# Designing a minibinder for an Alistipes DUF1896 family protein

Target sequence: MAARKKIPDPAYFARRLGAFLREHHPLLEKTEEMVRERSRRAWVSAWDALQSGDSVRTALQKADSVLYKGLLFSGYDTLRCVLAAEFPEVPESERHECVVRLLPLCKETFMRYDLGDSLLASPEYNHLILDLIGVVRRHIGECLY

Starting binder: MKRRRRRRIRRLKRELTRLRRMIQRLVKRGNSNGGIDPESAMELIRKKQKIVAAFHRASRRLKK

Backbone model:
Amino acid sequence: MAARKKIPDPAYFARRLGAFLREHHPLLEKTEEMVRERSRRAWVSAWDALQSGDSVRTALQKADSVLYKGLLFSGYDTLRCVLAAEFPEVPESERHECVVRLLPLCKETFMRYDLGDSLLASPEYNHLILDLIGVVRRHIGECLY
Amino acid sequence: MKRRRRRRIRRLKRELTRLRRMIQRLVKRGNSNGGIDPESAMELIRKKQKIVAAFHRASRRLKK
Repeated sequence: MAARKKIPDPAYFARRLGAFLREHHPLLEKTEEMVRERSRRAWVSAWDALQSGDSVRTALQKADSVLYKGLLFSGYDTLRCVLAAEFPEVPESERHECVVRLLPLCKETFMRYDLGDSLLASPEYNHLILDLIGVVRRHIGECLY
Repeated sequence: MKRRRRRRIRRLKRELTRLRRMIQRLVKRGNSNGGIDPESAMELIRKKQKIVAAFHRASRRLKK
């Protein structure tokens, strides 16, 4: 009774992941099944942790690890940061639309890397950033018009 | 002028190493029974992206 009251329902985790995807993966489509499955697994993880003696805080942290696994890398965020850092001629109000136009042009570049959470901690991430700067520089005129 | 640019490059390189280690620990914690704070992770990632770009710019200027 008390333990179930301390652990939110799967709907809580679904709302958290939905908000994260809207902010960091806004162009990702057909996510409803993925959100449901991750939310269920996060809830199970929190419940299992609580039953093993973990605090509620630790249980929720473990649930968040399950919920967001593999989603910390975002091509959308990466390009948005490249624009902000290297292309100040693109104002903040234009950056989203510019990324939408650039993402298809960067697809081959992204495919050269094993995209995922471990990439973020790898020297390969630096190479990806440099490659993306080059691609964007070649195509930025298409975004500013 | 070149002495200042070399100091800046060394500083940026040290910062990149520090950020890489922090992100490594964060990713490892998320893969084990530890927790992850997605907002903190995204902030570290954004910071690393900016430092990589700055390092690239500084390195290009030194070679000219």

Every structure and outcome here is a computed prediction, and none has been tested in the laboratory.

## Trial 1: Q24M + I36A + H56Y

What happens when the binder's first helix, loop and second helix all change at once? Predicted binding is much weaker, and the parent sequence stays.

Originally, Gln24 hydrogen-bonds to the backbone of target Ala121, Ile36 rests against target Asp64, Ser65 and Leu72, and His56 meets target Leu130. The variant cannot be placed reliably. Losing a hydrogen bond or shrinking the loop side chain could matter, but no single substitution can be blamed.

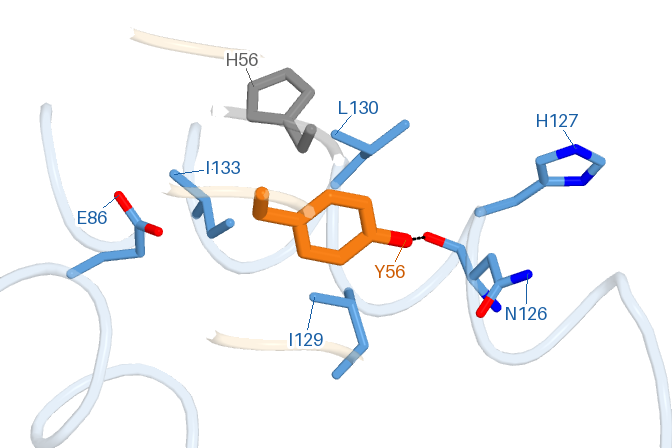
H56Y near target Asn126, Leu130 and Ile133, with the old side chain gray, the new one orange and target residues blue. Each close-up shows one of several predicted models, with close polar atoms joined by dashes; the text counts only contacts that most of the models share.

## Trial 2: R46K

Can lysine stand in for arginine in the binder's second helix? The substitution is predicted to be harmless, though without benefit, so it is not kept.

Arg46 lies against target Cys81, whereas lysine keeps the positive charge but finds no lasting partner. That contact seems dispensable.

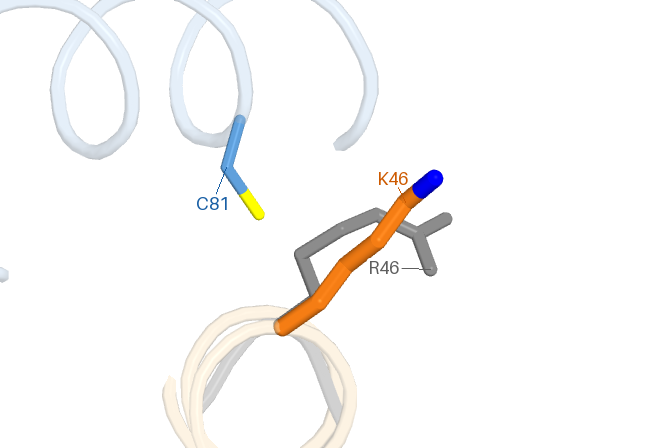
R46K beside target Cys81.

## Trial 3: V52S

How does a small polar residue fare further along that helix? Predicted binding is about the same, and the parent sequence is retained.

Val52 sits against target Asn126 and Ile129, which serine only grazes. Valine's nonpolar contact apparently contributes little.

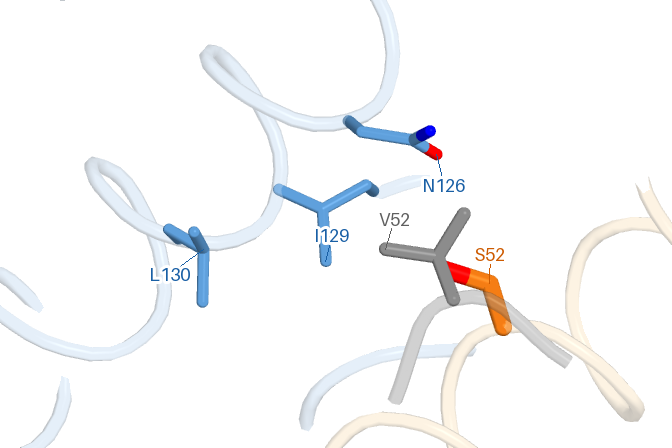
V52S with target Asn126, Ile129 and Leu130.

## Trial 4: I36L

Does moving a side-chain branch matter in the binder's loop? It brings a large predicted gain, and this variant becomes the parent sequence.

Leu36 keeps isoleucine's contacts with target Asp64, Ser65 and Leu72, reaches target Tyr68, and forms a backbone-to-backbone hydrogen bond with target Gln61. Binder Ala41 loses contact with Leu72. Leucine branches further from the backbone, which may let both side chain and loop settle more closely.

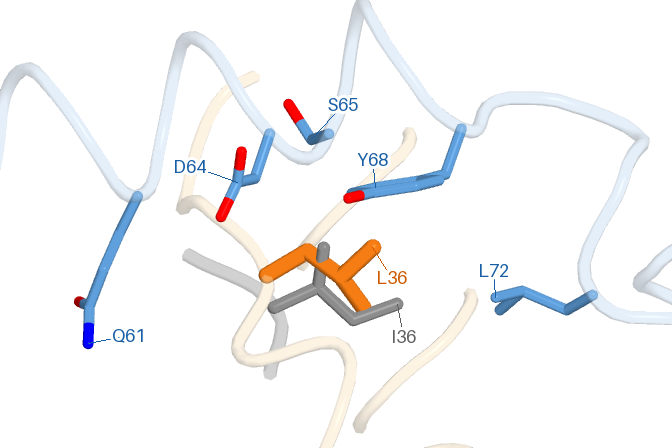
I36L among target Gln61, Asp64, Ser65, Tyr68 and Leu72.

## Trial 5: L36F

What about an aromatic ring at the same position? Phenylalanine is expected to hurt badly, so Leu36 stays.

Leucine's fit against target Tyr68 and Leu72 gives way to a complex too uncertain to interpret. Both side chains are hydrophobic, so the site probably selects for size and shape.

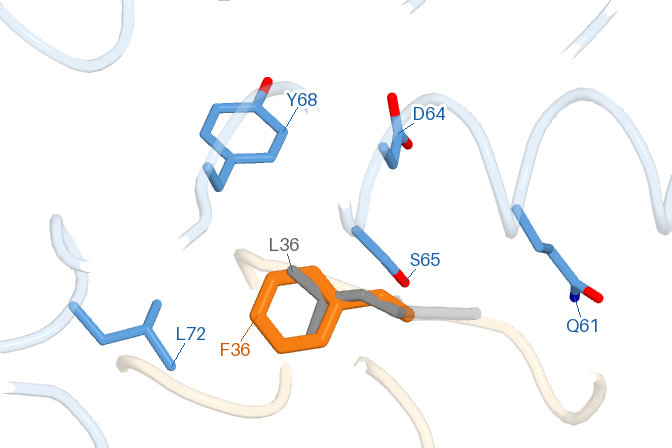
L36F with target Gln61, Tyr68 and Leu72.

## Trial 6: N33E

How does the binder's loop respond to a negative charge? The result is a large predicted loss, and the substitution is dropped.

Asn33 only brushes target Ser45 and Lys62. Glutamate might seem a natural partner for that lysine, yet no dependable binding arrangement emerges. The faint original contacts do not explain the loss.

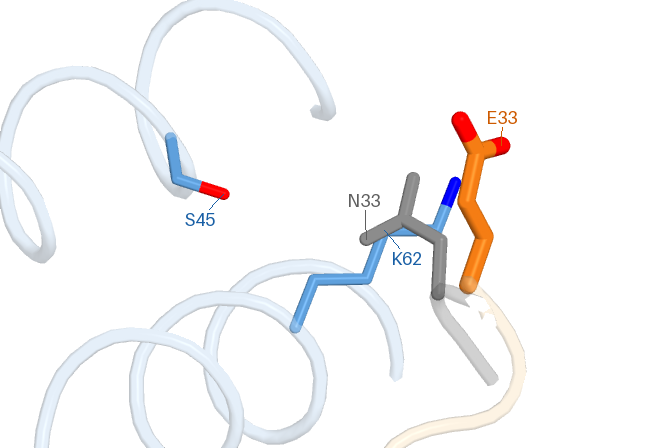
N33E near target Ser45 and Lys62.

## Trial 7: E39S

What follows from removing a negative charge early in the binder's second helix? Predicted binding is far weaker, so Glu39 remains.

Glu39 makes only glancing contact with target Arg16, and the serine variant's position on the target is uncertain. Attraction between opposite charges or support for the helix may be lost, but the contacts establish neither.

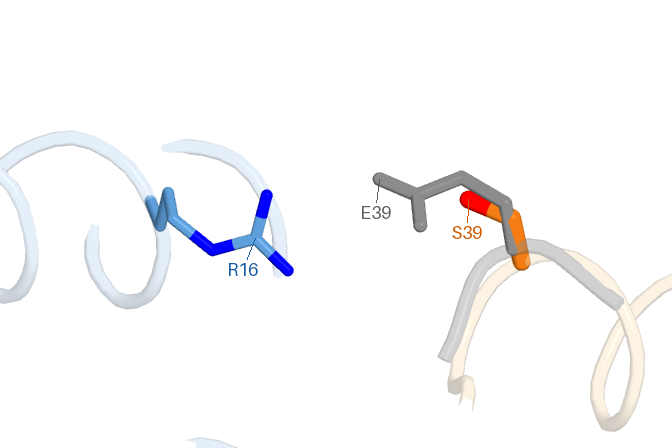
E39S near target Arg16.

## Trial 8: R20N

How does a shorter, neutral residue do in the binder's first helix? It is predicted to be helpful, and Asn20 joins the parent sequence.

Both arginine and asparagine lie against target Ala121. The new contact is elsewhere: binder Lys48 gains a hydrogen bond to the backbone of target Ser122. Removing a long, charged side chain may help the neighboring helix settle.

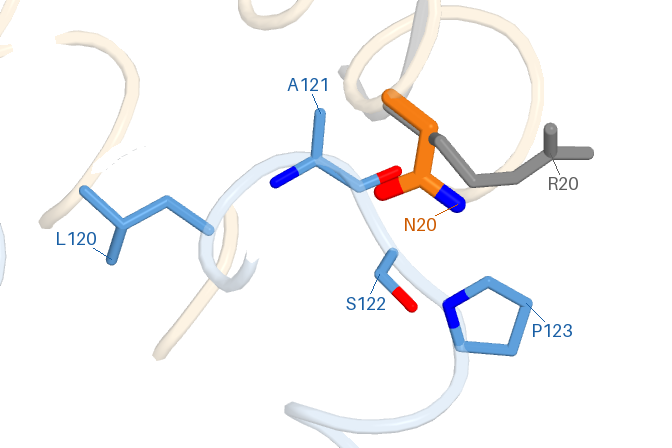
R20N beside target Leu120, Ala121, Ser122 and Pro123.

## Trial 9: Q24L

Would a hydrophobic residue suit the next turn of that helix? Leucine is predicted to be very harmful and is not carried forward.

In the current parent sequence, Gln24 only skims target Ala121. Leucine makes fuller contact, and binder Leu36 gains a backbone hydrogen bond to target Ser65, so the contacts do not account for the loss. Glutamine's ability to bond to the Ala121 backbone, seen in the starting design, may matter.

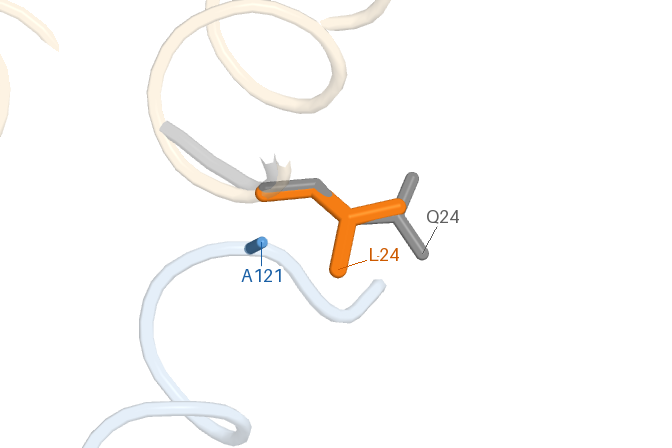
Q24L beside target Ala121.

## Trial 10: R29M

What if a long side chain near the end of the binder's first helix loses its charge? Predicted binding falls sharply, and Arg29 is kept.

Arginine lightly touches target Gln61, while methionine has no consistent target contact. Binder Leu36 again gains the bond to target Ser65. Arginine's polar tip may be useful, although such a faint contact is thin evidence.

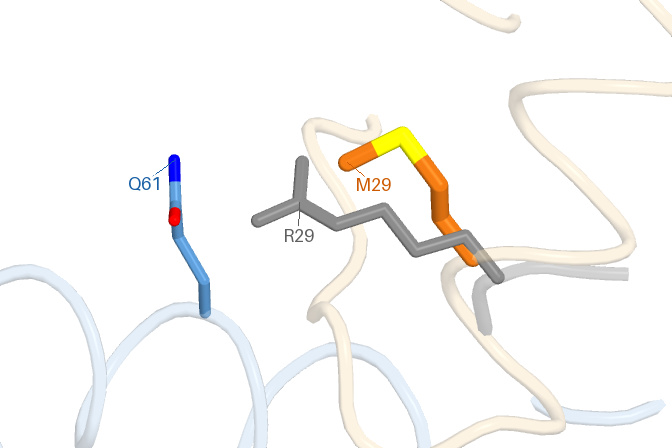
R29M near target Gln61.

## Trial 11: L36M + V52I + R57E

How do two hydrophobic exchanges combine with a charge reversal? Together they give a large predicted loss, leaving the parent sequence unchanged.

Binder Met36 keeps the backbone bond to target Gln61 and adds one to Ser65, but loses leucine's contacts with Asp64 and Tyr68. Binder Ile52 extends valine's contacts to target Tyr125. Binder Glu57 gives up arginine's hydrogen bond to the backbone of target Ala85 and puts negative charge near target Glu86. A new salt bridge joins binder Arg46 and target Glu23. Repulsion and a poorer loop fit are both plausible causes, but their effects cannot be separated.

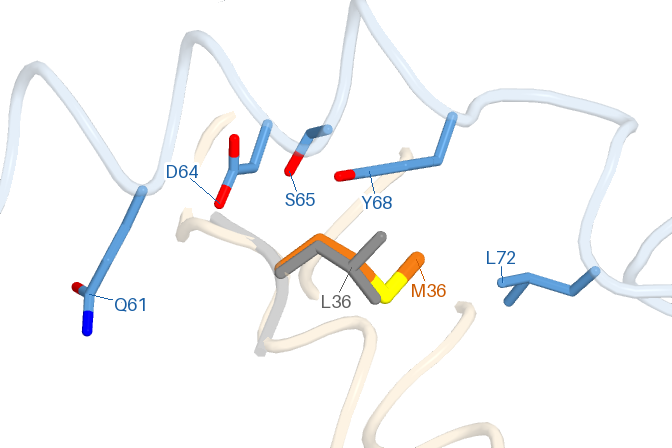
L36M among target Gln61, Asp64, Ser65, Tyr68 and Leu72.

## Trial 12: N33Y

Can the binder's loop take a large, neutral residue at position 33? Tyrosine is expected to hurt considerably, so Asn33 stays.

Asparagine grazes target Ser45, Lys62, Ser65 and Val66. Tyrosine holds no stable contact, and binder Leu36 loses touch with target Tyr68. Since glutamate also fares poorly, the loop's shape may depend on a compact residue here.

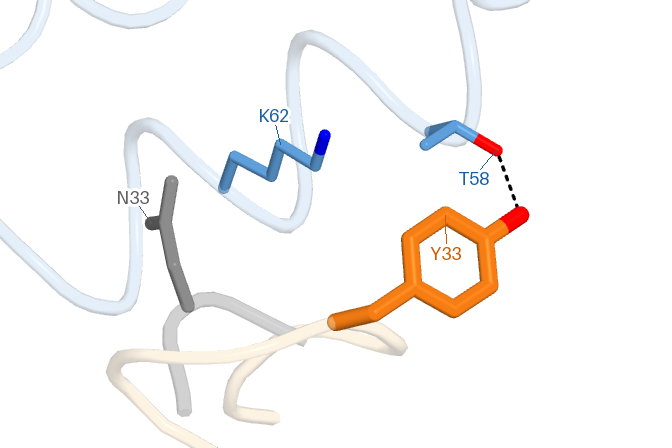
N33Y near target Thr58 and Lys62, with the old binder laid onto the new pose.

## Trial 13: R57H

Can histidine replace arginine late in the binder's second helix? Predicted binding is much weaker, and the substitution is discarded.

Arg57 donates a hydrogen bond to the backbone of target Ala85. The shorter, usually neutral histidine loses it and only brushes target Glu86. Reach and positive charge probably both suit this acidic spot, which also fits the result with glutamate in trial 11.

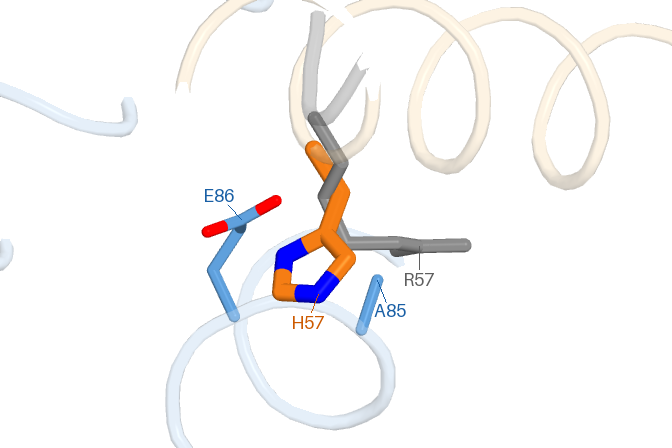
R57H beside target Ala85 and Glu86.

## Trial 14: A53D

What does an acidic residue do one turn earlier? It is predicted to be strongly harmful, so Ala53 remains.

Alanine sits at the edge of contact with target Ala85 and Glu86. With aspartate, the binder has no reliable placement. Repulsion from Glu86, or the cost of shielding a charge from water, could be responsible.

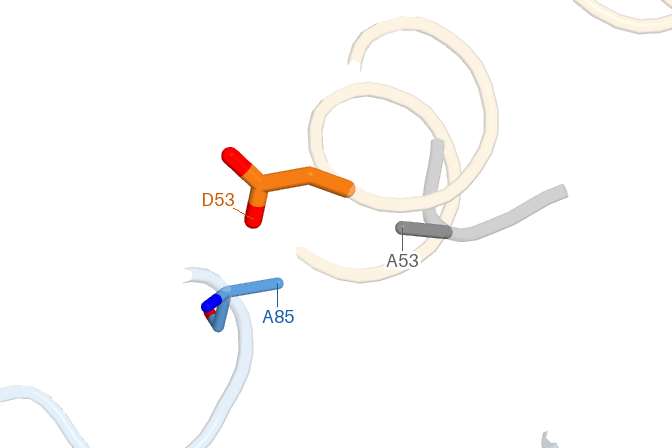
A53D near target Ala85.

## Trial 15: G35M + I45L + Q49N

What comes of enlarging a loop glycine alongside two conservative changes in the second helix? The combination produces a large predicted loss and is set aside.

Binder Met35 leans on target Gln61, which glycine only skims. Binder Leu45 keeps contact with target Leu120 and adds Tyr125. Binder Asn49, like glutamine, touches target Cys81 and hydrogen-bonds to Tyr125, while binder Ala53 moves against target Glu86.

However, binder Leu36 loses its backbone bond to Gln61, Pro38 loses contact with target Asp64, and Lys48 loses its bond to target Ser122. Replacing flexible glycine may distort the loop, though this trial does not isolate it.

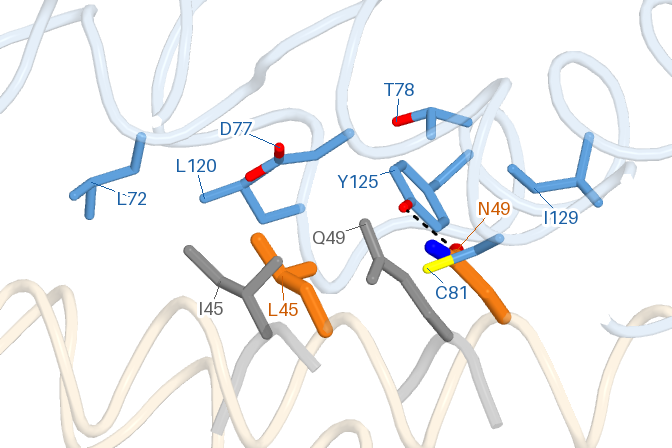
Q49N and I45L near target Thr78, Cys81, Leu120 and Tyr125.

## Trial 16: V27L + G30A + P38L

How does the binder fare with two substitutions in its first helix and one at the start of its second? Predicted binding is stronger, and all three enter the parent sequence.

Leu27 keeps valine's contact with target Asp117, and Ala30, like glycine, just reaches target Ser65. Where Pro38 meets target Asp64 and Tyr68, Leu38 lies against Phe20 and Tyr68. Binder Arg29 gains a hydrogen bond to target Gln61, while binder Met42 loses contact with target Leu72. Leucine suits aromatic neighbors and alanine favors helices, but the credit belongs to the set.

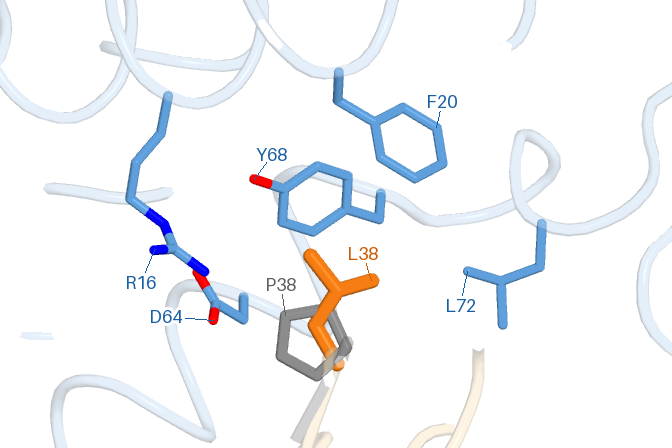
P38L among target Phe20, Asp64 and Tyr68.

## Trial 17: L16I + V52S + A53L

What happens when a first-helix leucine becomes isoleucine and bulk shifts from position 52 to 53? Predicted binding is essentially unchanged, so the parent sequence stands.

Binder Ile16 contacts target Asn126 more fully than leucine does, and Ser52 trades valine's nonpolar contacts for a hydrogen bond to Asn126. Binder Leu53 reaches beyond alanine to nestle against target Cys81, Val82, Ala85 and Ile129. Binder Lys48 gains contact with target Leu120, but Leu36 loses target Leu72. Gains and losses may cancel.

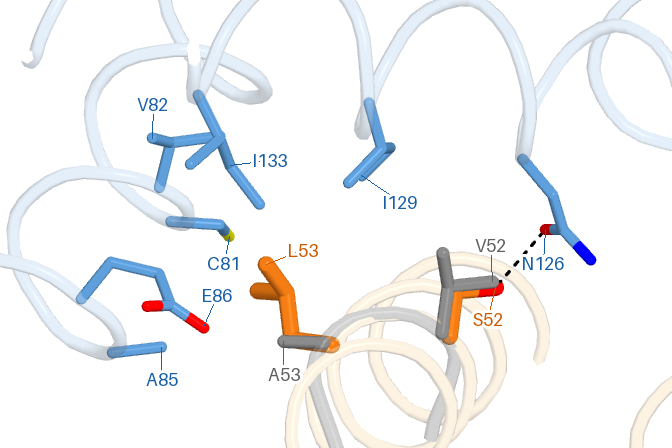
A53L and V52S near target Cys81, Val82, Ala85, Asn126 and Ile129.

## What this target wants from a binder

The best design comes from trial 16 and carries R20N + V27L + G30A + I36L + P38L. Its interface is modelled with confidence, and its predicted binding is far stronger than the starting binder's.

Final binder: MKRRRRRRIRRLKRELTRLNRMIQRLLKRANSNGGLDLESAMELIRKKQKIVAAFHRASRRLKK

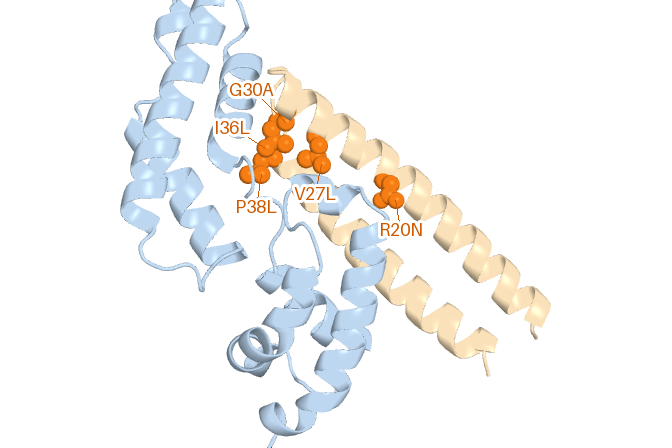
The final complex, with the target pale blue, the binder pale orange and side chains that differ from the start as orange spheres.

The predictions favor hydrophobic side chains on the target's Phe20, Tyr68 and Leu72 patch, supplied by binder Leu36, Leu38 and Met42. The clearest preference is at position 36, where leucine outperforms both isoleucine and phenylalanine. Nearby, they favor keeping Arg29, Asn33 and Glu39, although contacts explain those preferences only weakly.

Around target Leu120 to Tyr125, the favored design combines nonpolar Ile23 and Ile45 with hydrogen bonds from binder Gln24, Lys48 and Gln49. Asparagine is preferred to arginine at position 20, and glutamine to leucine at 24.

Near target Ala85 and Glu86, the predictions favor a long, positive side chain: binder Arg57 bonds to the Ala85 backbone, and Arg60 forms a salt bridge with Glu86. Positions 46 and 52 are more forgiving, accepting lysine and serine respectively. The predictions argue against acidic residues facing Glu86, aromatic rings at loop positions 33 and 36, and assuming that a lightly touching residue is free to change.